Designing a minibinder against the transcriptional regulator BlaI

A phenylalanine on a loop marks this site on BlaI from Microbacteriaceae. Nearby, the target's helices present isoleucines, threonines, an aspartate and a lysine to a helical binder of 78 residues. All structures and binding effects here come from computation rather than measurement.

Target: MTPSRNRGELEAAIMDILWASETGLTAKDVQARFSENIPAITTLITVLDRMCAKGQVSKSASGGRSFVFSATSNKVDHVTGLMKNALLSADDHMAALLHFAGTLSEDDRAFLRKAIDNS

Starting binder: HIDPRDLREVRRLFRELARYARSKDPRLAALAREFIRVARAKARRVRTQEDLEDLLSLMELRKAFLAEEAEEAARAAQ

Backbone model:
């Protein structure tokens, strides 16, 4: 019996696969893109369906073919949304922003400052 | 409140999966049996219309997958 990822790790791997693809993928297409600890197709189908229910993935079927899965947003938009949610959950939004900014490299801080000033 | 039309659709989908479980192709039969086993476990936990709709969505996905597998097997035999 092959060791498997926990569910959160599997969902993250699936999102990375979908974001790297220019087109929607079937469950078999997604499975084929795993190189290690390849999940069973029955597991992938169940997890993909749940990710669709959570709004992370969209599915479509046309011409009687298997469902094709795509990420609902690009990776940048997804990560931005996670960052906003984390910030909004903090009791002191400004303190959280200041601490986060303190974790950035000098180069990233300079880039962010320039981007804010130009917007 | 549970929609009786959706209950009928669940029964229809179970019958469709059961047909694949009786397939002469042992791979299709094994997949269908696993899909039925999991769907029965989920059906026992249905309490709301939302639960029922989740069950239907998963069963439709599994049926579509089995249909594609059967079509691929048929093409390979040509």
């Amino acid at each position: 019996m092959t060791p498997s990822r926990n569910r959160g790790e599997l969902e993250a791997a699936i999102m990375d696969i979908l974001w790297a693809s220019e087109t929607g993928l079937t469950a078999k297409d997604v499975q084929a893109r795993f190189s290690e600890n390849i999940p069973a197709i029955t597991t992938l189908i169940t997890v993909l369906d749940r990710m669709c229910a959570k709004g992370q993935v969209s599915k479509s079927a046309s011409g009687g073919r298997s469902f094709v899965f795509s990420a609902t947003s690009n990776k940048v938009d997804h990560v931005t949304g996670l960052m906003k949610n984390a910030l909004l959950s903090a009791d002191d939004h400004m303190a959280a922003l200041l601490h986060f900014a303190g974790t950035l490299s000098e180069d990233d801080r300079a880039f962010l400052r320039k981007a804010i000033d130009n917007s | 409140h549970i929609d009786p039309r959706d209950l009928r659709e669940v029964r229809r989908l179970f019958r469709e999966l059961a047909r694949y479980a009786r397939s002469k192709d042992p791979r299709l039969a094994a997949l269908a049996r696993e899909f039925i086993r999991v769907a029965r476990a989920k059906a026992r936990r249905v309490r709301t219309q939302e639960d029922l709709e989740d069950l239907l969505s998963l069963m439709e996905l599994r049926k579509a997958f089995l249909a594609e597998e059967a079509e691929e097997a048929a093409r390979a035999a040509q």

Each trial makes substitutions in the parent, the best binder so far.

1. Q: What does p.Leu31Pro do in the binder's second helix? A: The modelled interface deteriorates. Leu31 only grazes target Ile41 and Thr42, yet the variant cannot be placed reliably. Proline probably disturbs the helix.

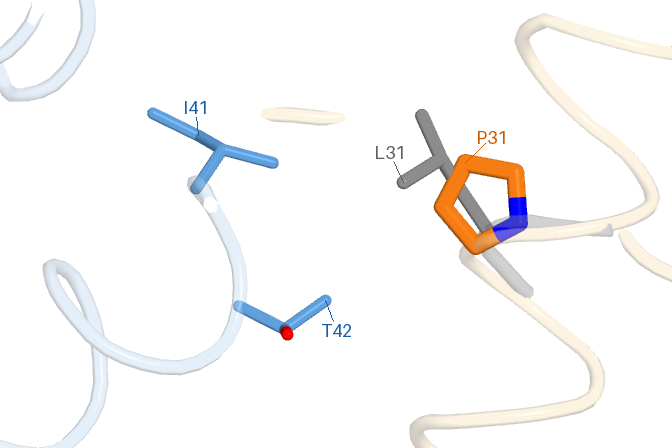
p.Leu31Pro laid onto the parent's pose, with the old side chain gray, the new one orange, and target Ile41 and Thr42 blue. The close-ups each come from a single predicted structure, whose polar contacts are dashed; the discussion ignores those that don't recur across predictions.

2. Q: How does p.Leu58Ile/p.Leu61Ile fare in the third helix? A: It outperforms the parent in silico and replaces it. Position 58 keeps target Asp49 and adds Ile45. Position 61 trades target Ile45 for Lys59 while staying against Asp49, Phe67 and Phe69. Branching nearer the backbone may fit this surface better, though neither substitution is tested alone.

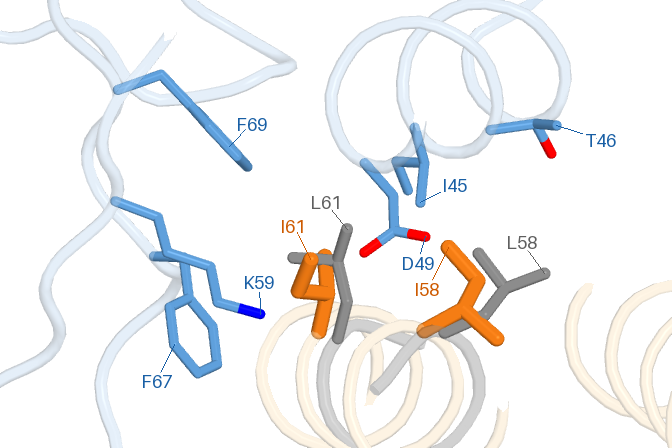
p.Leu58Ile/p.Leu61Ile with target Ile45, Asp49, Lys59, Phe67 and Phe69.

3. Q: What follows from p.Ile61His? A: Binding becomes far less likely, by the model. Ile61 nestles against target Asp49, Lys59, Phe67 and Phe69, whereas histidine yields no dependable arrangement. A polar ring seems ill suited to this partly aromatic patch.

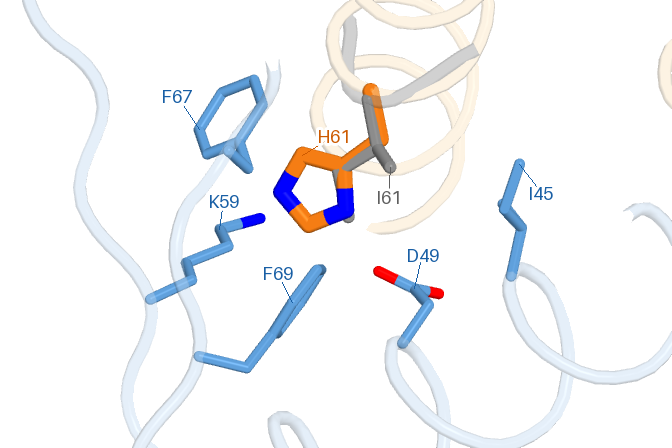
p.Ile61His overlaid on the parent's pose, with target Asp49, Lys59, Phe67 and Phe69.

4. Q: What is the effect of p.Ile58Thr? A: The modelled interface improves greatly, and this becomes the parent. Isoleucine rests against target Ile45 and Asp49, while threonine hydrogen-bonds to Asp49. Binder Arg62 gains contact with Ile45 and a salt bridge to Asp49, although binder Ser57 loses its hydrogen bond to that aspartate. A small hydroxyl-bearing side chain plausibly suits the carboxylate better than a hydrocarbon does.

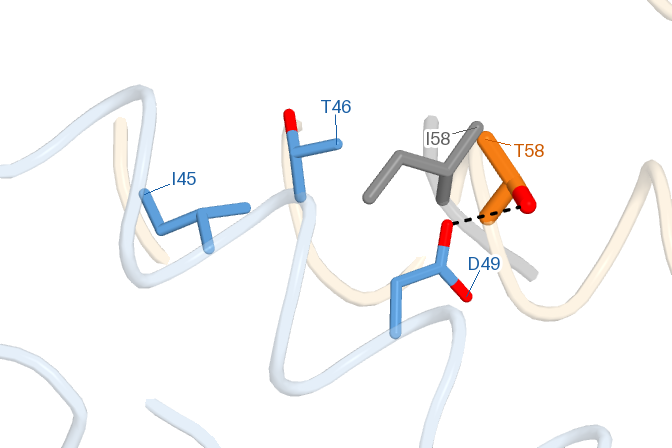
p.Ile58Thr beside target Ile45, Thr46 and Asp49.

5. Q: What happens with p.Glu69Tyr, further along the third helix? A: The variant is expected to be a much weaker binder. Glu69 forms a salt bridge with target Lys28, and with neutral tyrosine the complex becomes uncertain. Losing the charge pair is a likely cause.

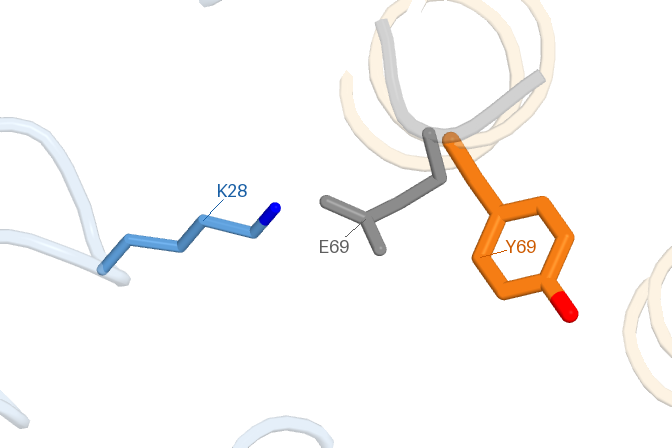
p.Glu69Tyr beside target Lys28.

6. Q: What does p.Ile2Leu do in the binder's opening loop? A: Predicted binding is essentially unchanged, so the parent stays. Neither side chain keeps a consistent contact with the target.

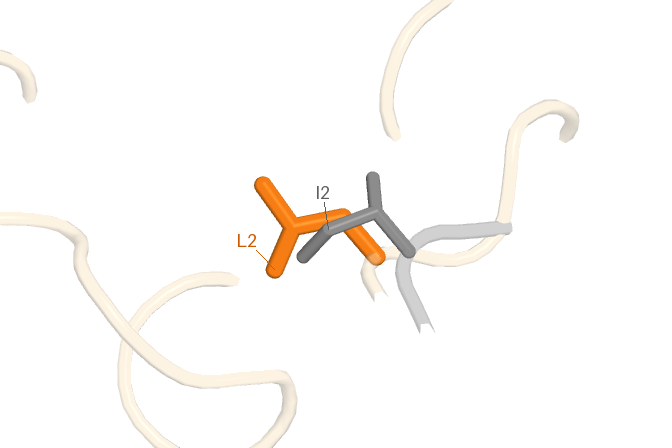
p.Ile2Leu, with no target residue near enough to draw.

7. Q: How does p.Ala64Glu fare in the third helix? A: It underperforms badly in silico. Ala64 lies against target Phe67, the loop phenylalanine, and glutamate leaves the binder without a clear placement. A longer, charged side chain probably fits poorly against that ring.

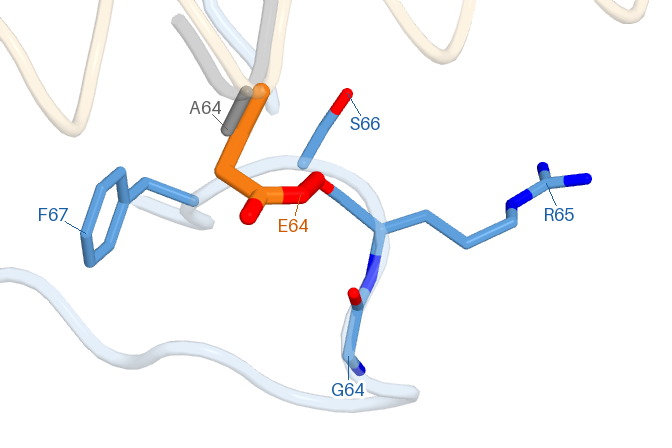
p.Ala64Glu with target Gly64, Arg65, Ser66 and Phe67.

8. Q: What comes of p.Phe65His/p.Glu69Arg in the same helix? A: The modelled interface deteriorates sharply. In the parent, Phe65 covers target Lys28, Ile41 and Ile45, and Glu69 pairs with that lysine. The variant has no trustworthy bound arrangement. Reduced hydrophobic contact and repulsion between arginine and lysine could both contribute.

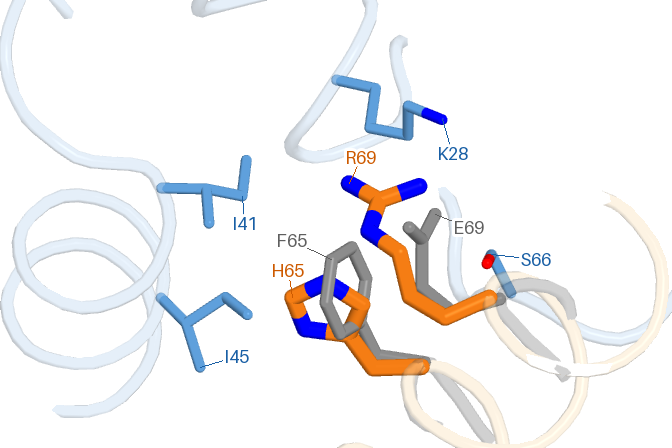
p.Phe65His/p.Glu69Arg laid onto the parent's pose, with target Lys28, Ile41 and Ile45.

9. Q: What about p.Ile61Trp/p.Ala64Tyr? A: A much weaker binder is predicted. Both original residues touch target Phe67, and with the two large rings no convincing complex emerges. Crowding is plausible, but cannot be assigned to either substitution.

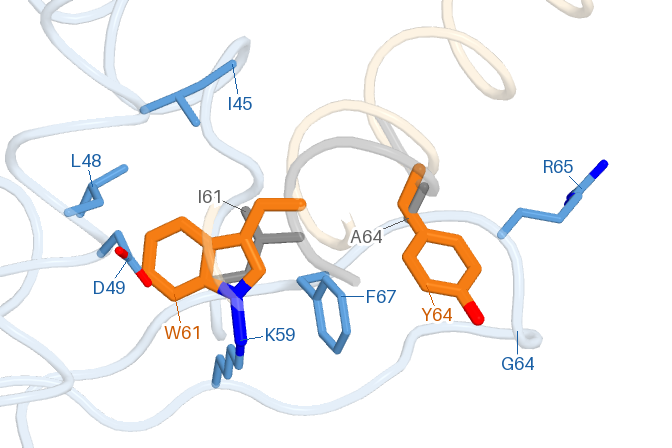
p.Ile61Trp/p.Ala64Tyr with target Ile45, Asp49, Lys59 and Phe67.

10. Q: What does p.Phe65Gln do? A: By the model, the variant is far less likely to bind. Phenylalanine's contacts with target Lys28, Ile41 and Ile45 vanish, glutamine finds no lasting partner, and the binder sits differently. This suggests that the ring anchors the helix on the two isoleucines.

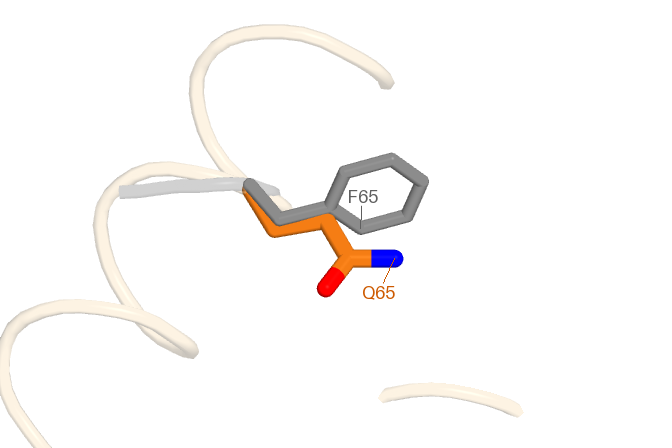
p.Phe65Gln with the parent laid onto the new pose and no target residue close enough to draw.

11. Q: How does p.Thr58Leu/p.Glu60Gln compare with the parent? A: It underperforms by a wide margin in silico. Thr58 hydrogen-bonds to target Asp49 and Glu60 leans on target Phe67, while the variant's placement is unresolved. Leucine's side chain cannot supply that bond, but the starting binder docks with Leu58, so Gln60 or the combination may also matter.

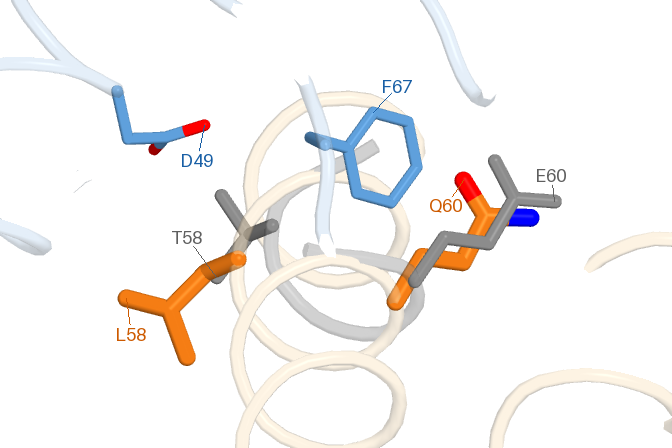
p.Thr58Leu/p.Glu60Gln with target Asp49 and Phe67.

12. Q: What results from p.Ile61Asn/p.Arg62Met? A: The modelled interface deteriorates greatly. Asn61 gains target Ile45 and a hydrogen bond to Asp49, but loses Lys59 and Phe69. Met62 merely brushes target Ile45, giving up arginine's hydrogen bond to Thr46 and salt bridge to Asp49. Binder Ala64 leaves target Phe67, while binder Glu34 reaches target Thr42 and binder Phe35 meets target Ile41 and Ile45. The losses apparently outweigh the gains, with each substitution's share unknown.

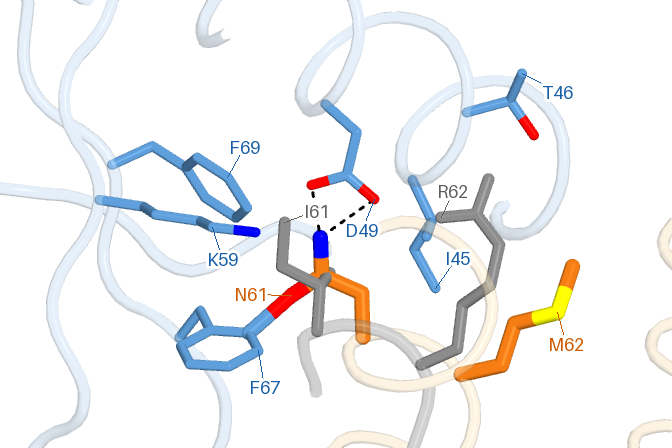
p.Ile61Asn/p.Arg62Met with target Ile45, Thr46, Asp49, Lys59, Phe67 and Phe69.

13. Q: What is the effect of p.Glu60Tyr? A: The variant is expected to be a weaker binder. Both side chains touch target Phe67, and binder Glu34 and Phe35 again gain contacts. However, binder Thr58 and Arg62 lose their polar links to target Asp49, and binder Ile61 loses target Lys59. The bulkier ring may nudge the third helix out of position.

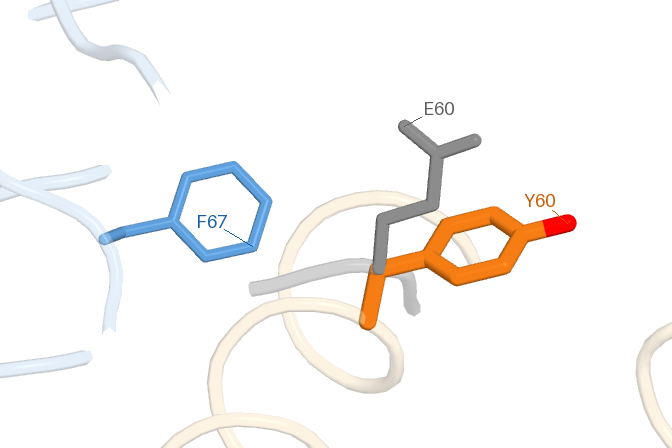
p.Glu60Tyr beside target Phe67.

14. Q: How does p.Glu69Leu fare? A: It strongly underperforms in silico. The salt bridge to target Lys28 is removed, and no reliable complex appears. Since tyrosine behaves similarly, the negative charge is probably what counts.

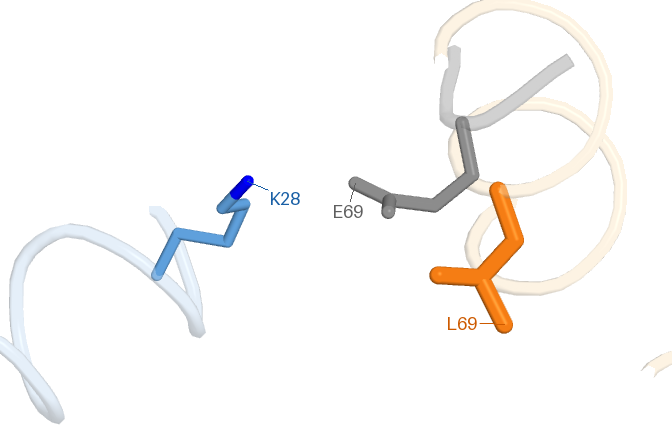
p.Glu69Leu beside target Lys28.

15. Q: What follows from p.Arg62Phe? A: The variant is expected to be a stronger binder and becomes the parent. Phenylalanine stays against target Ile45 but gives up arginine's links to Thr46 and Asp49. Binder Glu34 and Phe35 gain target Thr42 and Ile45 respectively, and binder Ser57 regains its hydrogen bond to Asp49. Binder Ile61 and Phe65 lose target Lys59 and Lys28 respectively. The ring may cover Ile45 well enough to repay these losses.

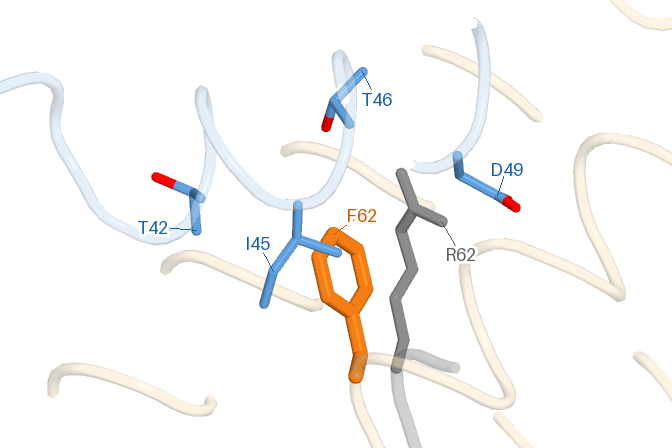
p.Arg62Phe with target Thr42, Ile45, Thr46 and Asp49.

16. Q: What happens with p.Glu69Leu/p.Glu71Lys in the third helix? A: The model makes binding far less likely. Glu69 pairs with target Lys28, Glu71 only skims target Arg65, and the variant cannot be positioned with confidence. Leu69 alone is damaging in the previous parent and may explain this, leaving the role of Lys71 unclear.

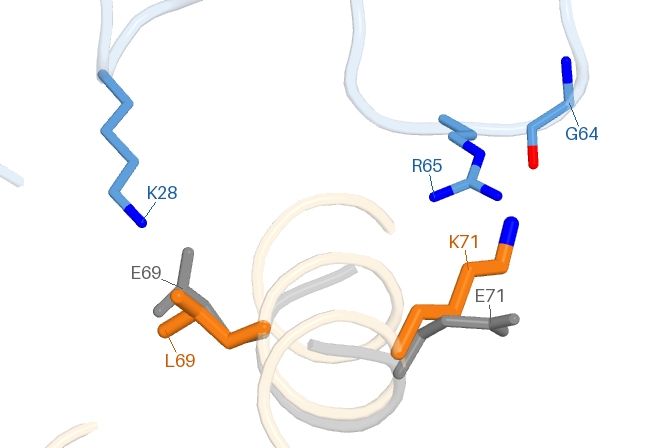
p.Glu69Leu/p.Glu71Lys overlaid on the parent's pose, with target Lys28, Gly64 and Arg65.

The best design carries p.Leu58Thr/p.Leu61Ile/p.Arg62Phe relative to the start. It far outperforms the starting binder in silico, and its interface is predicted with confidence.

Final binder: HIDPRDLREVRRLFRELARYARSKDPRLAALAREFIRVARAKARRVRTQEDLEDLLSTMEIFKAFLAEEAEEAARAAQ

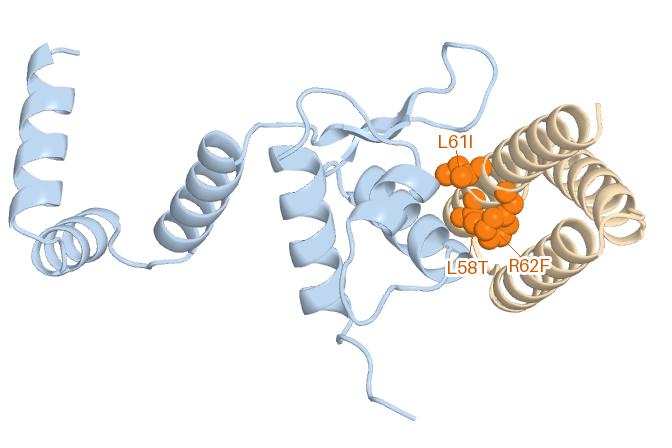
The whole final complex, with the target pale blue, the binder pale orange, and side chains that differ from the start as orange spheres.

The predictions favor an interface carried by the binder's third helix, with a hydrophobic middle. Binder Ile61 fits among target Ile45, Asp49, Phe67 and Phe69, and the binder's small Ala64 accommodates Phe67. Aromatic rings at binder positions 62 and 65 cover target Ile45, with the latter also reaching Ile41. From the binder's second helix, Glu34 and Phe35 add contact around target Thr42.

Around this middle, the predictions favor matched polar partners: hydroxyls at binder positions 57 and 58 for target Asp49, and glutamate at binder position 69 for target Lys28. Binder Glu72 and Glu68 also pair with target Lys28 and Arg65 respectively, though these two and Ser57 are never varied. In the binder, the modelled results argue against proline at 31, tyrosine at 60, polar replacements at 61 or 65, glutamate at 64, large rings at 61 and 64 together, and loss of the negative charge at 69.